Mutating a nanobody against a B12-binding domain-containing protein

The target is a B12-binding domain-containing protein from Eubacteriales: MRKVLLGKLGLDAHWRGAAVVAKYLMDKGYEVVYVGNQTPEQMVESAIQEDPSLIGVSMLSGSHILLMSKFMQLLQDKEMKDIPVVLGGTIPKQDKAKLQELGVACVYTPGDSLDTLGDFISGINVNTVNS

The starting nanobody, numbered sequentially along its chain, is: QVQLVESGGGLVQAGGSLRLSCAASGFTDSIIRMHWYRQAPGKEREWVAAIGTRKGKTHYADSVKGRFTISRDNAKNTVYLQMNSLKPEDTAVYYCNVRAYSRYRGSRKYWGQGTQVTVSA

Predicted complex (target, then binder):
């Protein structure tokens, strides 16, 4: 089962959007670990513990470039940058390119459907193999 | 063929020490992280420690910090868990886990069969 770590960065009080995404992913058969509001440091600590196949970040704040820059740098510092990161929320379309330069694999903006997110996640080539 | 073979488990009195080993062989993908997990009877599996293979960065669960040390031997593709000041709460099956990566197959996780650690009061 593919594990998704899902959290919100920053002072985002809007829980409903992240809960909808979590429910969507669980209905599609993913194991979802939802950690709520996190600092970049806390989110990286959760990623170390969970070793997920994917990290999903939700944000509704205007600090998205700063927070994602810090988060992506922390992932690199901890040798965790192999895990693809998806960002969703009220992200201006013009910021997609900058976020992708930081290493964000996919940016979900207002107007995108959950099916677009689901298609991206299903295309990621990861498996769990017993030895 | 990929193999993960744990060893070093056993019975020890509280306050004692054990050293676990996990030998990884047969990998064609790059091993990028190695982990220890544990599972006590009737409990969910919990993460214990991790080590990255490029820079050797180590990480520990709060419950074991200061008592356990993860380390690795690159030449032998072996990860170790030195467990000191053992407590009855450390009783569990300890599992080795390896994450490996290649361009062609992506990222994969591999599990060993586990080794029993029992800490008596």
């Amino acid at each position: 089962m593919r594990k998704v770590l899902l959290g919100k960065l920053g002072l985002d009080a809007h829980w409903r959007g992240a809960a909808v995404v979590a429910k969507y992913l669980m209905d599609k058969g993913y194991e979802v670990v939802y950690v709520g509001n996190q600092t970049p440091e806390q989110m990286v600590e959760s990623a170390i513990q969970e070793d997920p196949s994917l990290i999903g970040v939700s944000m509704l704040s205007g600090s998205h470039i700063l927070l994602m820059s810090k988060f992506m740098q922390l992932l690199q510092d901890k040798e965790m940058k192999d895990i693809p990161v998806v960002l969703g929320g009220t992200i201006p379309k013009q910021d997609k390119a900058k976020l992708q330069e930081l290493g964000v694999a996919c940016v979900y903006t207002p107007g995108d459907s959950l099916d677009t997110l689901g298609d991206f996640i299903s295309g990621i080539n990861v498996n769990t193999v017993n030895s | 063929q990929v193999q993960l073979v744990e060893s070093g488990g056993g019975l020890v009195q509280a306050g004692g020490s054990l050293r676990l080993s996990c030998a990884a062989s047969g990998f064609t993908d790059s091993i990028i992280r190695m982990h220890w997990y544990r599972q006590a009877p009737g409990k969910e599996r919990e993460w214990v420690a991790a080590i990255g293979t490029r820079k050797g960065k180590t990480h520990y669960a709060d419950s074991v910090k200061g008592r356990f040390t993860i380390s690795r031997d690159n030449a032998k593709n072996t990860v170790y868990l030195q467990m000191n000041s053992l407590k009855p709460e450390d009783t569990a099956v300890y599992y080795c886990n390896v994450r490996a990566y290649s361009r062609y197959r992506g990222s994969r996780k591999y599990w060993g069969q586990g080794t029993q650690v029992t800490v008596s009061a």

Every structure and effect on binding described here comes from a computer model's assessment of the interface, not from measurement.

Trial 1. T53Y, R99H and G106S together make the nanobody far less likely to bind, by the model. In the starting design, R99 of CDR3 packs against target D51, pairs with its charge and hydrogen-bonds to its backbone. Histidine keeps a hydrogen bond and the packing, but it is shorter and mostly neutral, and the salt bridge disappears. Binder H35 also loses its bond to D51, and a new salt bridge from binder K109 evidently does not compensate. The other two mutations change little at the interface, so R99H is the main suspect.

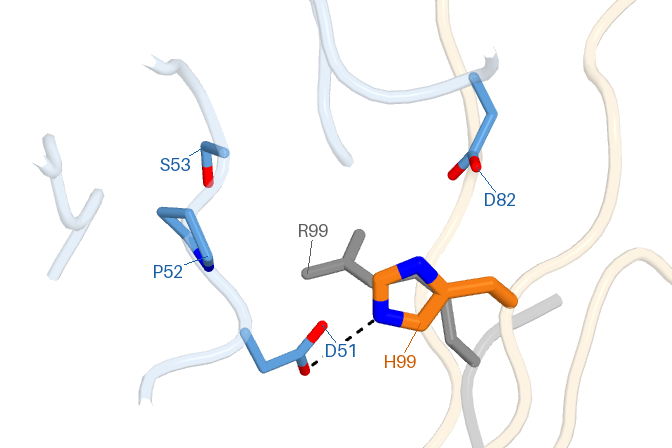
R99H beside target D51, P52, S53 and D82, with the old side chain in gray, the new one in orange and target residues in blue. These views use one predicted model apiece and draw its polar contacts as dashes; some don't hold up in repeat predictions, and the text doesn't count them.

Trial 2. With H35Y in CDR1 and G56R in CDR2, the model finds binding less likely than for the incumbent, which is still the starting design. Tyrosine both hydrogen-bonds to target D51 and packs against it, as histidine did, but binder R99 loses its packing there. Meanwhile, the backbones of binder residues 56 and 57 give up their hydrogen bonds to target E79. Arginine might seem a natural partner for that glutamate, yet it only grazes it.

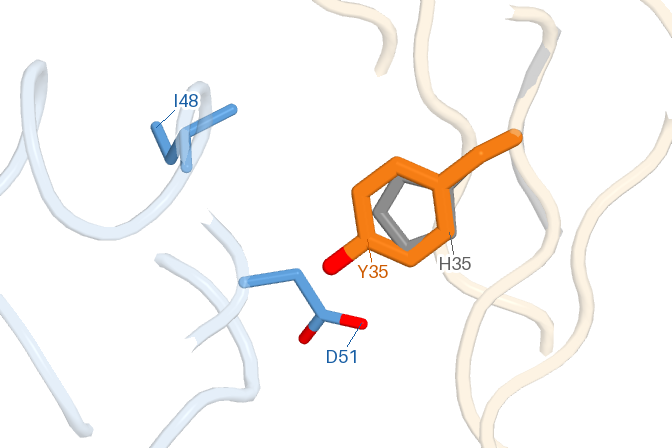
H35Y with target I48 and D51.

Trial 3. R33G, G52L and G106N yield a design that is less likely to bind, according to the model. R33 in CDR1 forms salt bridges with target D51 and D82, hydrogen-bonds to the backbone of E79 and rests against M80. Glycine has no side chain to do any of this. The nanobody docks differently, with its L52 against target I48 and D51 and its N106 against target V33, which suggests that the arginine helps fix the original orientation.

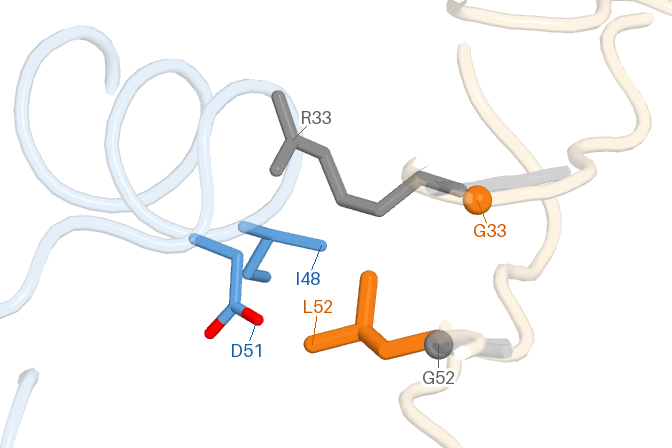
R33G and G52L near target I48 and D51, with the old binder laid onto the new pose.

Trial 4. Combining A50G, R108K and K109D leaves binding far less likely in the model. No reliable docking emerges, so there are no new contacts to read. In the incumbent, A50 of CDR2 makes no lasting contact, R108 of CDR3 only brushes target N127, and K109 pairs its backbone with target N127 and V129. The charge reversal at 109 is a plausible cause, since it brings a carboxylate toward the target's acidic E50 and D51.

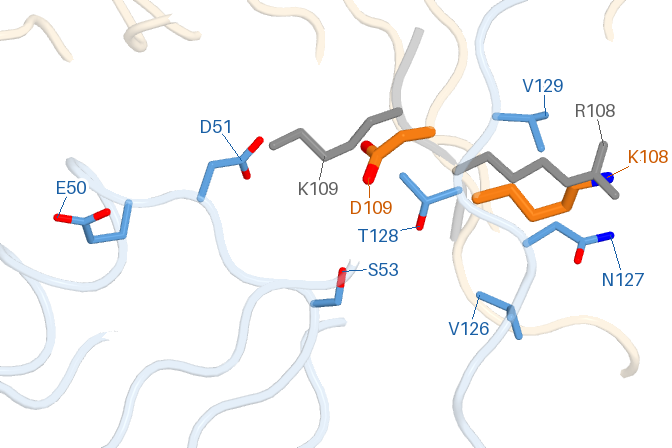
K109D and R108K with target E50, D51, S53 and V126 through V129.

Trial 5. The model rates a variant carrying R99F, G106T and Y110V, all in CDR3, as much less likely to bind. It cannot place this nanobody with confidence. Phenylalanine can supply neither the charge nor the side-chain hydrogen bond that R99 offers target D51, and valine has less reach than Y110, which lies against target V129. Either loss could contribute.

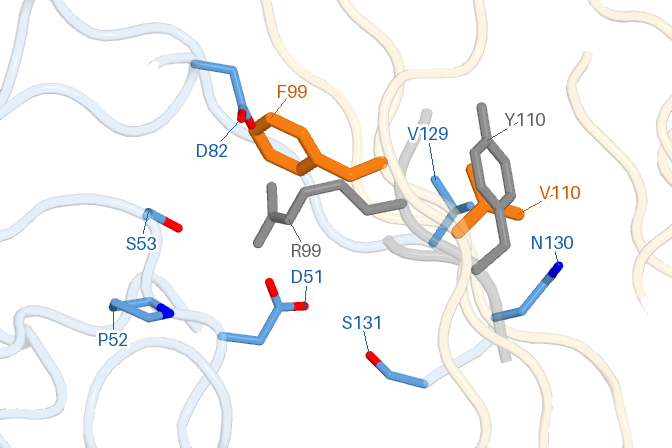
R99F and Y110V with target residues including D51, D82 and V129.

Trial 6. Introducing R33W, G52Y and K55Y makes predicted binding far less likely. Again the model finds no convincing arrangement. Tryptophan cannot reproduce the salt bridges from R33 to target D51 and D82, while the tyrosines add rings to CDR2 where G52 grazed target E79 and K55 packed against it. Lost charge and the crowding of several large side chains are both possible explanations.

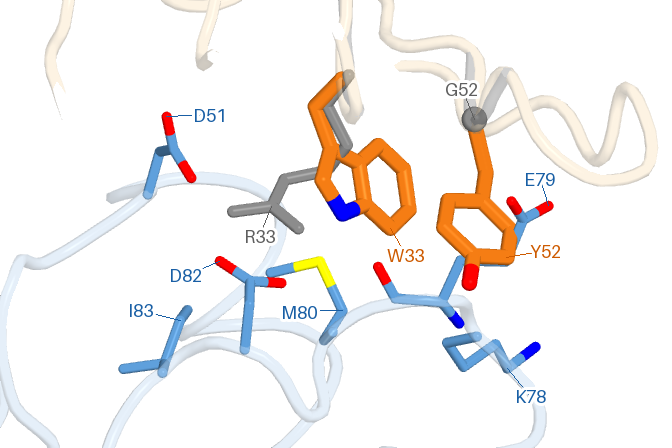
R33W and G52Y laid onto the earlier design's pose, near target D51, K78, E79, M80 and D82.

Trial 7. After G52K, S107M and R108S, the nanobody is far less likely to bind, by the model. The variant has no dependable pose. All the replaced residues had only marginal contacts, G52 with target E79 and the CDR3 pair with target N125 to N127, so the old contacts do not explain the drop.

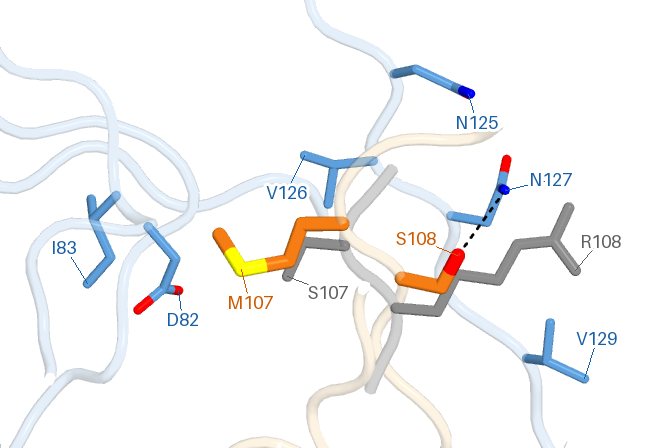
S107M and R108S with target D82, I83, N125, V126, N127 and V129.

Trial 8. R54N, R99W and S107W give a variant that the model considers much less likely to bind. Its placement is uncertain. R54 of CDR2 bonded to target E79 through its backbone, which asparagine could in principle still do, and S107 had little contact to lose. R99W, however, puts a bulky neutral ring in place of a charged partner of target D51, consistent with the earlier setbacks at this position.

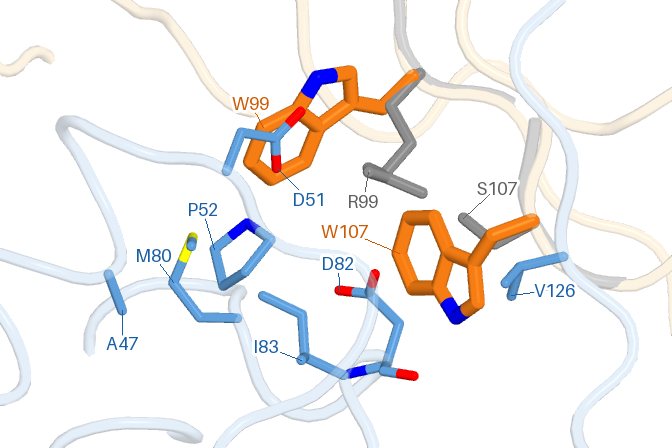
R99W and S107W laid onto the earlier design's pose, near target residues including D51, D82, I83 and V126.

Trial 9. Binding becomes far less likely, in the model's view, with T53R, R99N and G106A. Asparagine at 99 still hydrogen-bonds to target D51, but the salt bridge and packing are gone. The new binder R53 merely skims target E79, and added packing between binder Y101 and target D82 does not rescue the design. As with histidine, a hydrogen bond alone appears to be a poor substitute for arginine.

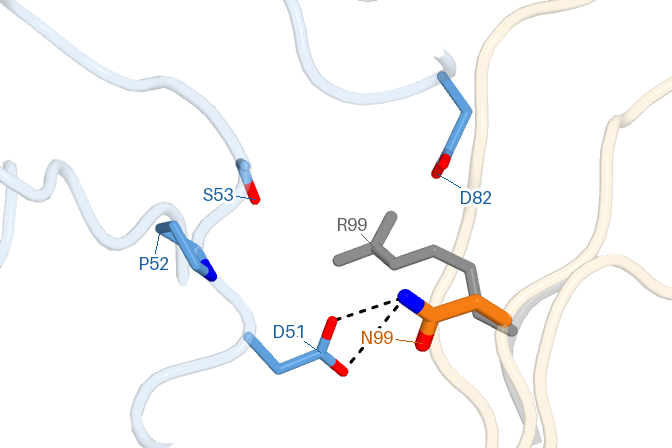
R99N with target D51, P52, S53 and D82.

Trial 10. The mutations G52P, Y104L and S107E leave the design far less likely to bind, as modelled. Binder P52 packs against target E79, and binder E107 gains a hydrogen bond to target S53, while position 104 stays out of contact. However, the backbones of binder R54, G56 and K57 all let go of E79. Proline restricts the backbone far more than glycine does, so it may reshape CDR2.

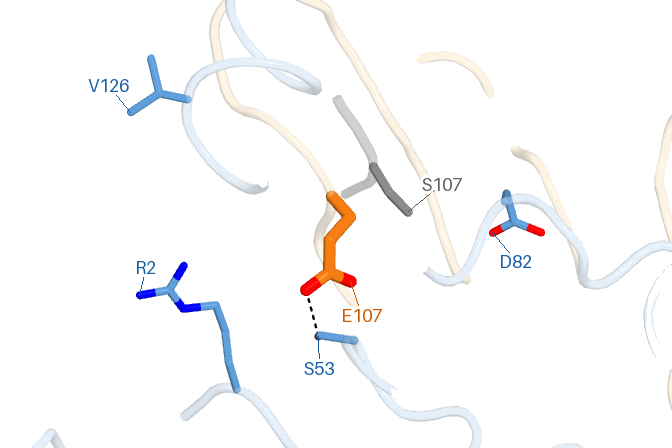
S107E with target R2, S53, D82 and V126.

Trial 11. I32V, G52N and G106D make the nanobody more likely to bind, by the model. Where glycine barely reached the target, N52 packs against E79 and hydrogen-bonds to the backbone of K78, although binder R54 and G56 lose their bonds to E79. In CDR1, the smaller V32 draws back from target D82, and binder Y101 now packs against and hydrogen-bonds to that aspartate, perhaps using the freed space. Binder D106 meets target N125, and binder R33 adds packing on target D51. The gain cannot be assigned to one mutation, and all three enter the new incumbent.

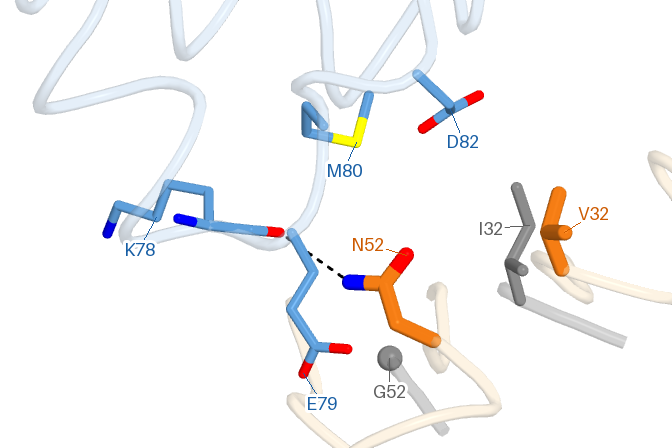
G52N and I32V with target K78, E79, M80 and D82.

Trial 12. Adding R99I, Y101F and S107T makes binding far less likely in the prediction. The model no longer settles on a pose. Isoleucine cannot pair with target D51, and phenylalanine lacks the hydroxyl that lets Y101 hydrogen-bond to target D82. Threonine also adds a branch where the S107 backbone pairs with target N125. Leaving both aspartates with fewer polar partners is a reasonable explanation, and the incumbent stays.

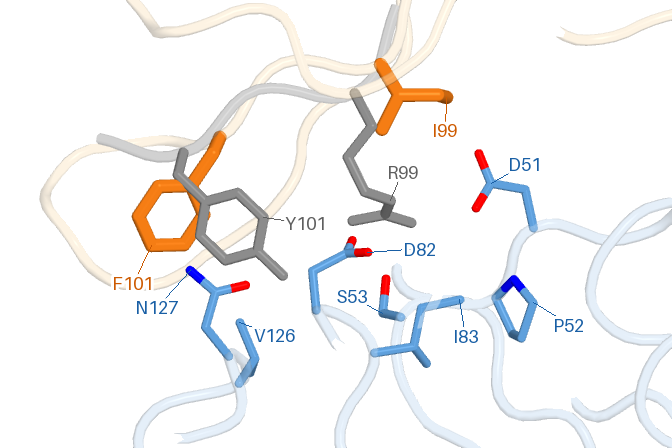
R99I and Y101F with target residues including D51, D82 and I83.

Trial 13. With R108A and K109R in CDR3, the design is more likely to bind, the model predicts. R108 only brushed target V129, so alanine gives up little. K109 hydrogen-bonded to the backbones of target E50 and D51, whereas R109 keeps only the bond to E50, and both sit near the like-charged target K3. Arginine's broad charged group may suit this acidic stretch, but the contacts show no clear reason for the gain. Both mutations are carried forward.

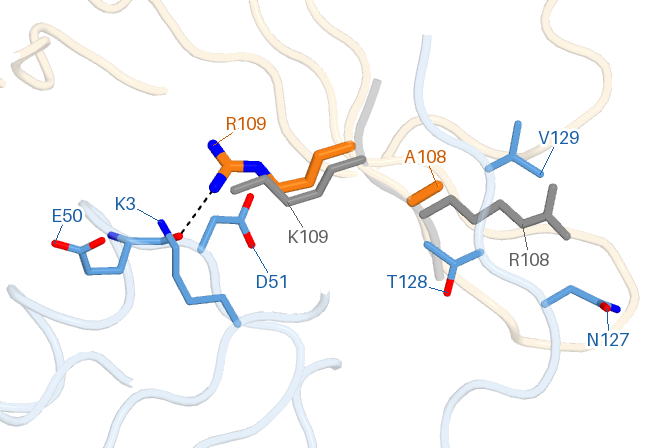
K109R and R108A with target K3, E50, D51 and N127 through V129.

Trial 14. G56F and D106E leave the nanobody about as likely to bind as the incumbent, by the model. The phenylalanine only grazes target E79, as glycine did. The longer glutamate at 106 packs against target N125, while binder K57 loses its backbone bond to E79. These changes may be minor or may cancel, and neither mutation is kept.

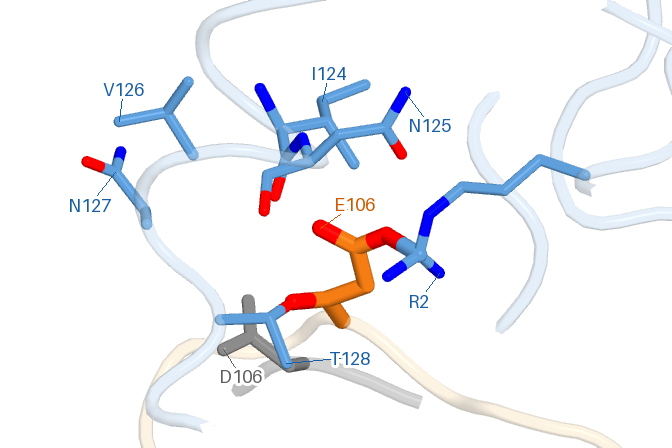
D106E with target R2 and I124 through T128.

Trial 15. The model sees essentially no change in the likelihood of binding with N52L, D106G and A108R. Leucine trades the hydrogen bond to target K78 for packing against it and still lies on E79, though binder K57 loses its hold on E79. The restored G106 and R108 make little or no contact. Nonpolar packing at 52 seems able to stand in for the polar bond, but the incumbent is retained.

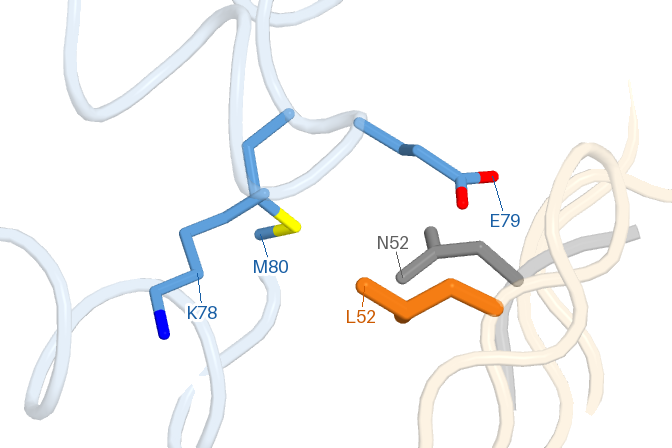
N52L with target K78, E79 and M80.

Trial 16. N52F, A100S and D106G produce a nanobody that is more likely to bind, by the model. The pose shifts, and F52 gives up asparagine's hydrogen bond to pack against target I48, K78 and M80. An aromatic ring suits these nonpolar side chains and the hydrocarbon stem of the lysine. Binder R109 gains a bond to the target D51 backbone, while binder R33 leaves target M80 and binder K57 leaves target E79. With S100 out of contact and G106 nearly so, F52 is the likeliest contributor, though it is not tested alone. All three mutations are kept.

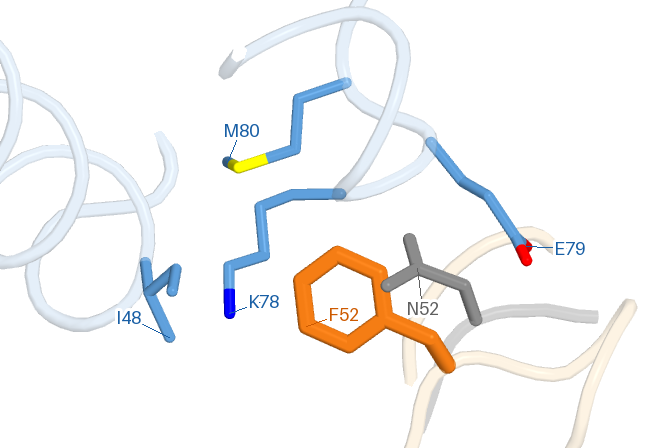
N52F with target I48, K78, E79 and M80.

This last incumbent is the best design overall. It carries I32V, G52F, A100S, R108A and K109R, with position 106 back at glycine. The model is confident of its interface and finds it far more likely to bind than the starting nanobody.

The final sequence is: QVQLVESGGGLVQAGGSLRLSCAASGFTDSIVRMHWYRQAPGKEREWVAAIFTRKGKTHYADSVKGRFTISRDNAKNTVYLQMNSLKPEDTAVYYCNVRSYSRYRGSARYWGQGTQVTVSA

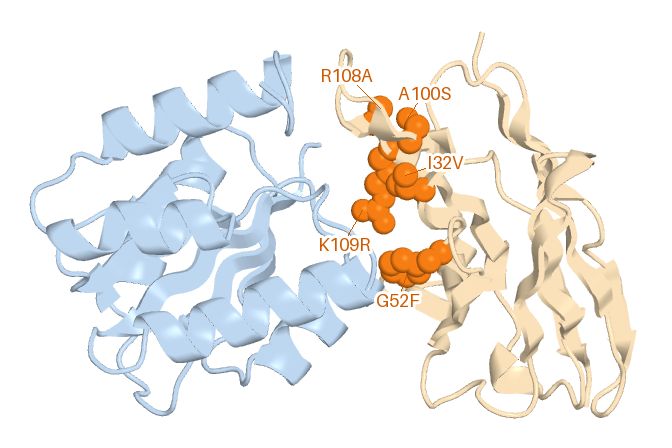
The final complex, with the target in pale blue, the binder in pale orange and side chains that differ from the start as orange spheres.

For this target, the predictions favor positive charge and hydrogen-bond donors around its acidic loop residues. Binder R33 bridges target D51 and D82, while binder R99, H35 and R109 converge on D51, with R109 also bonding to the target E50 backbone. Binder Y101 rests against target D82, and binder R54 and K55 against target E79. Beside this polar core, the model prefers nonpolar packing: binder F52 covers target I48, K78 and M80, supported by binder W47 and H59 on I48. The framework also engages target Q49, through packing by W47 and a hydrogen bond from Y37.

The predictions argue against replacing binder R33 or R99, since every variant that does so fares worse, though always with other mutations present. An acid at binder position 109 and proline at 52 also look unfavorable. Bulk at 52 is no guarantee, as the tyrosine variant that also lacks R33 fares badly. Position 106 appears tolerant, so effort is better spent preserving the charged contacts to target D51 and D82 and filling the nonpolar patch next to them.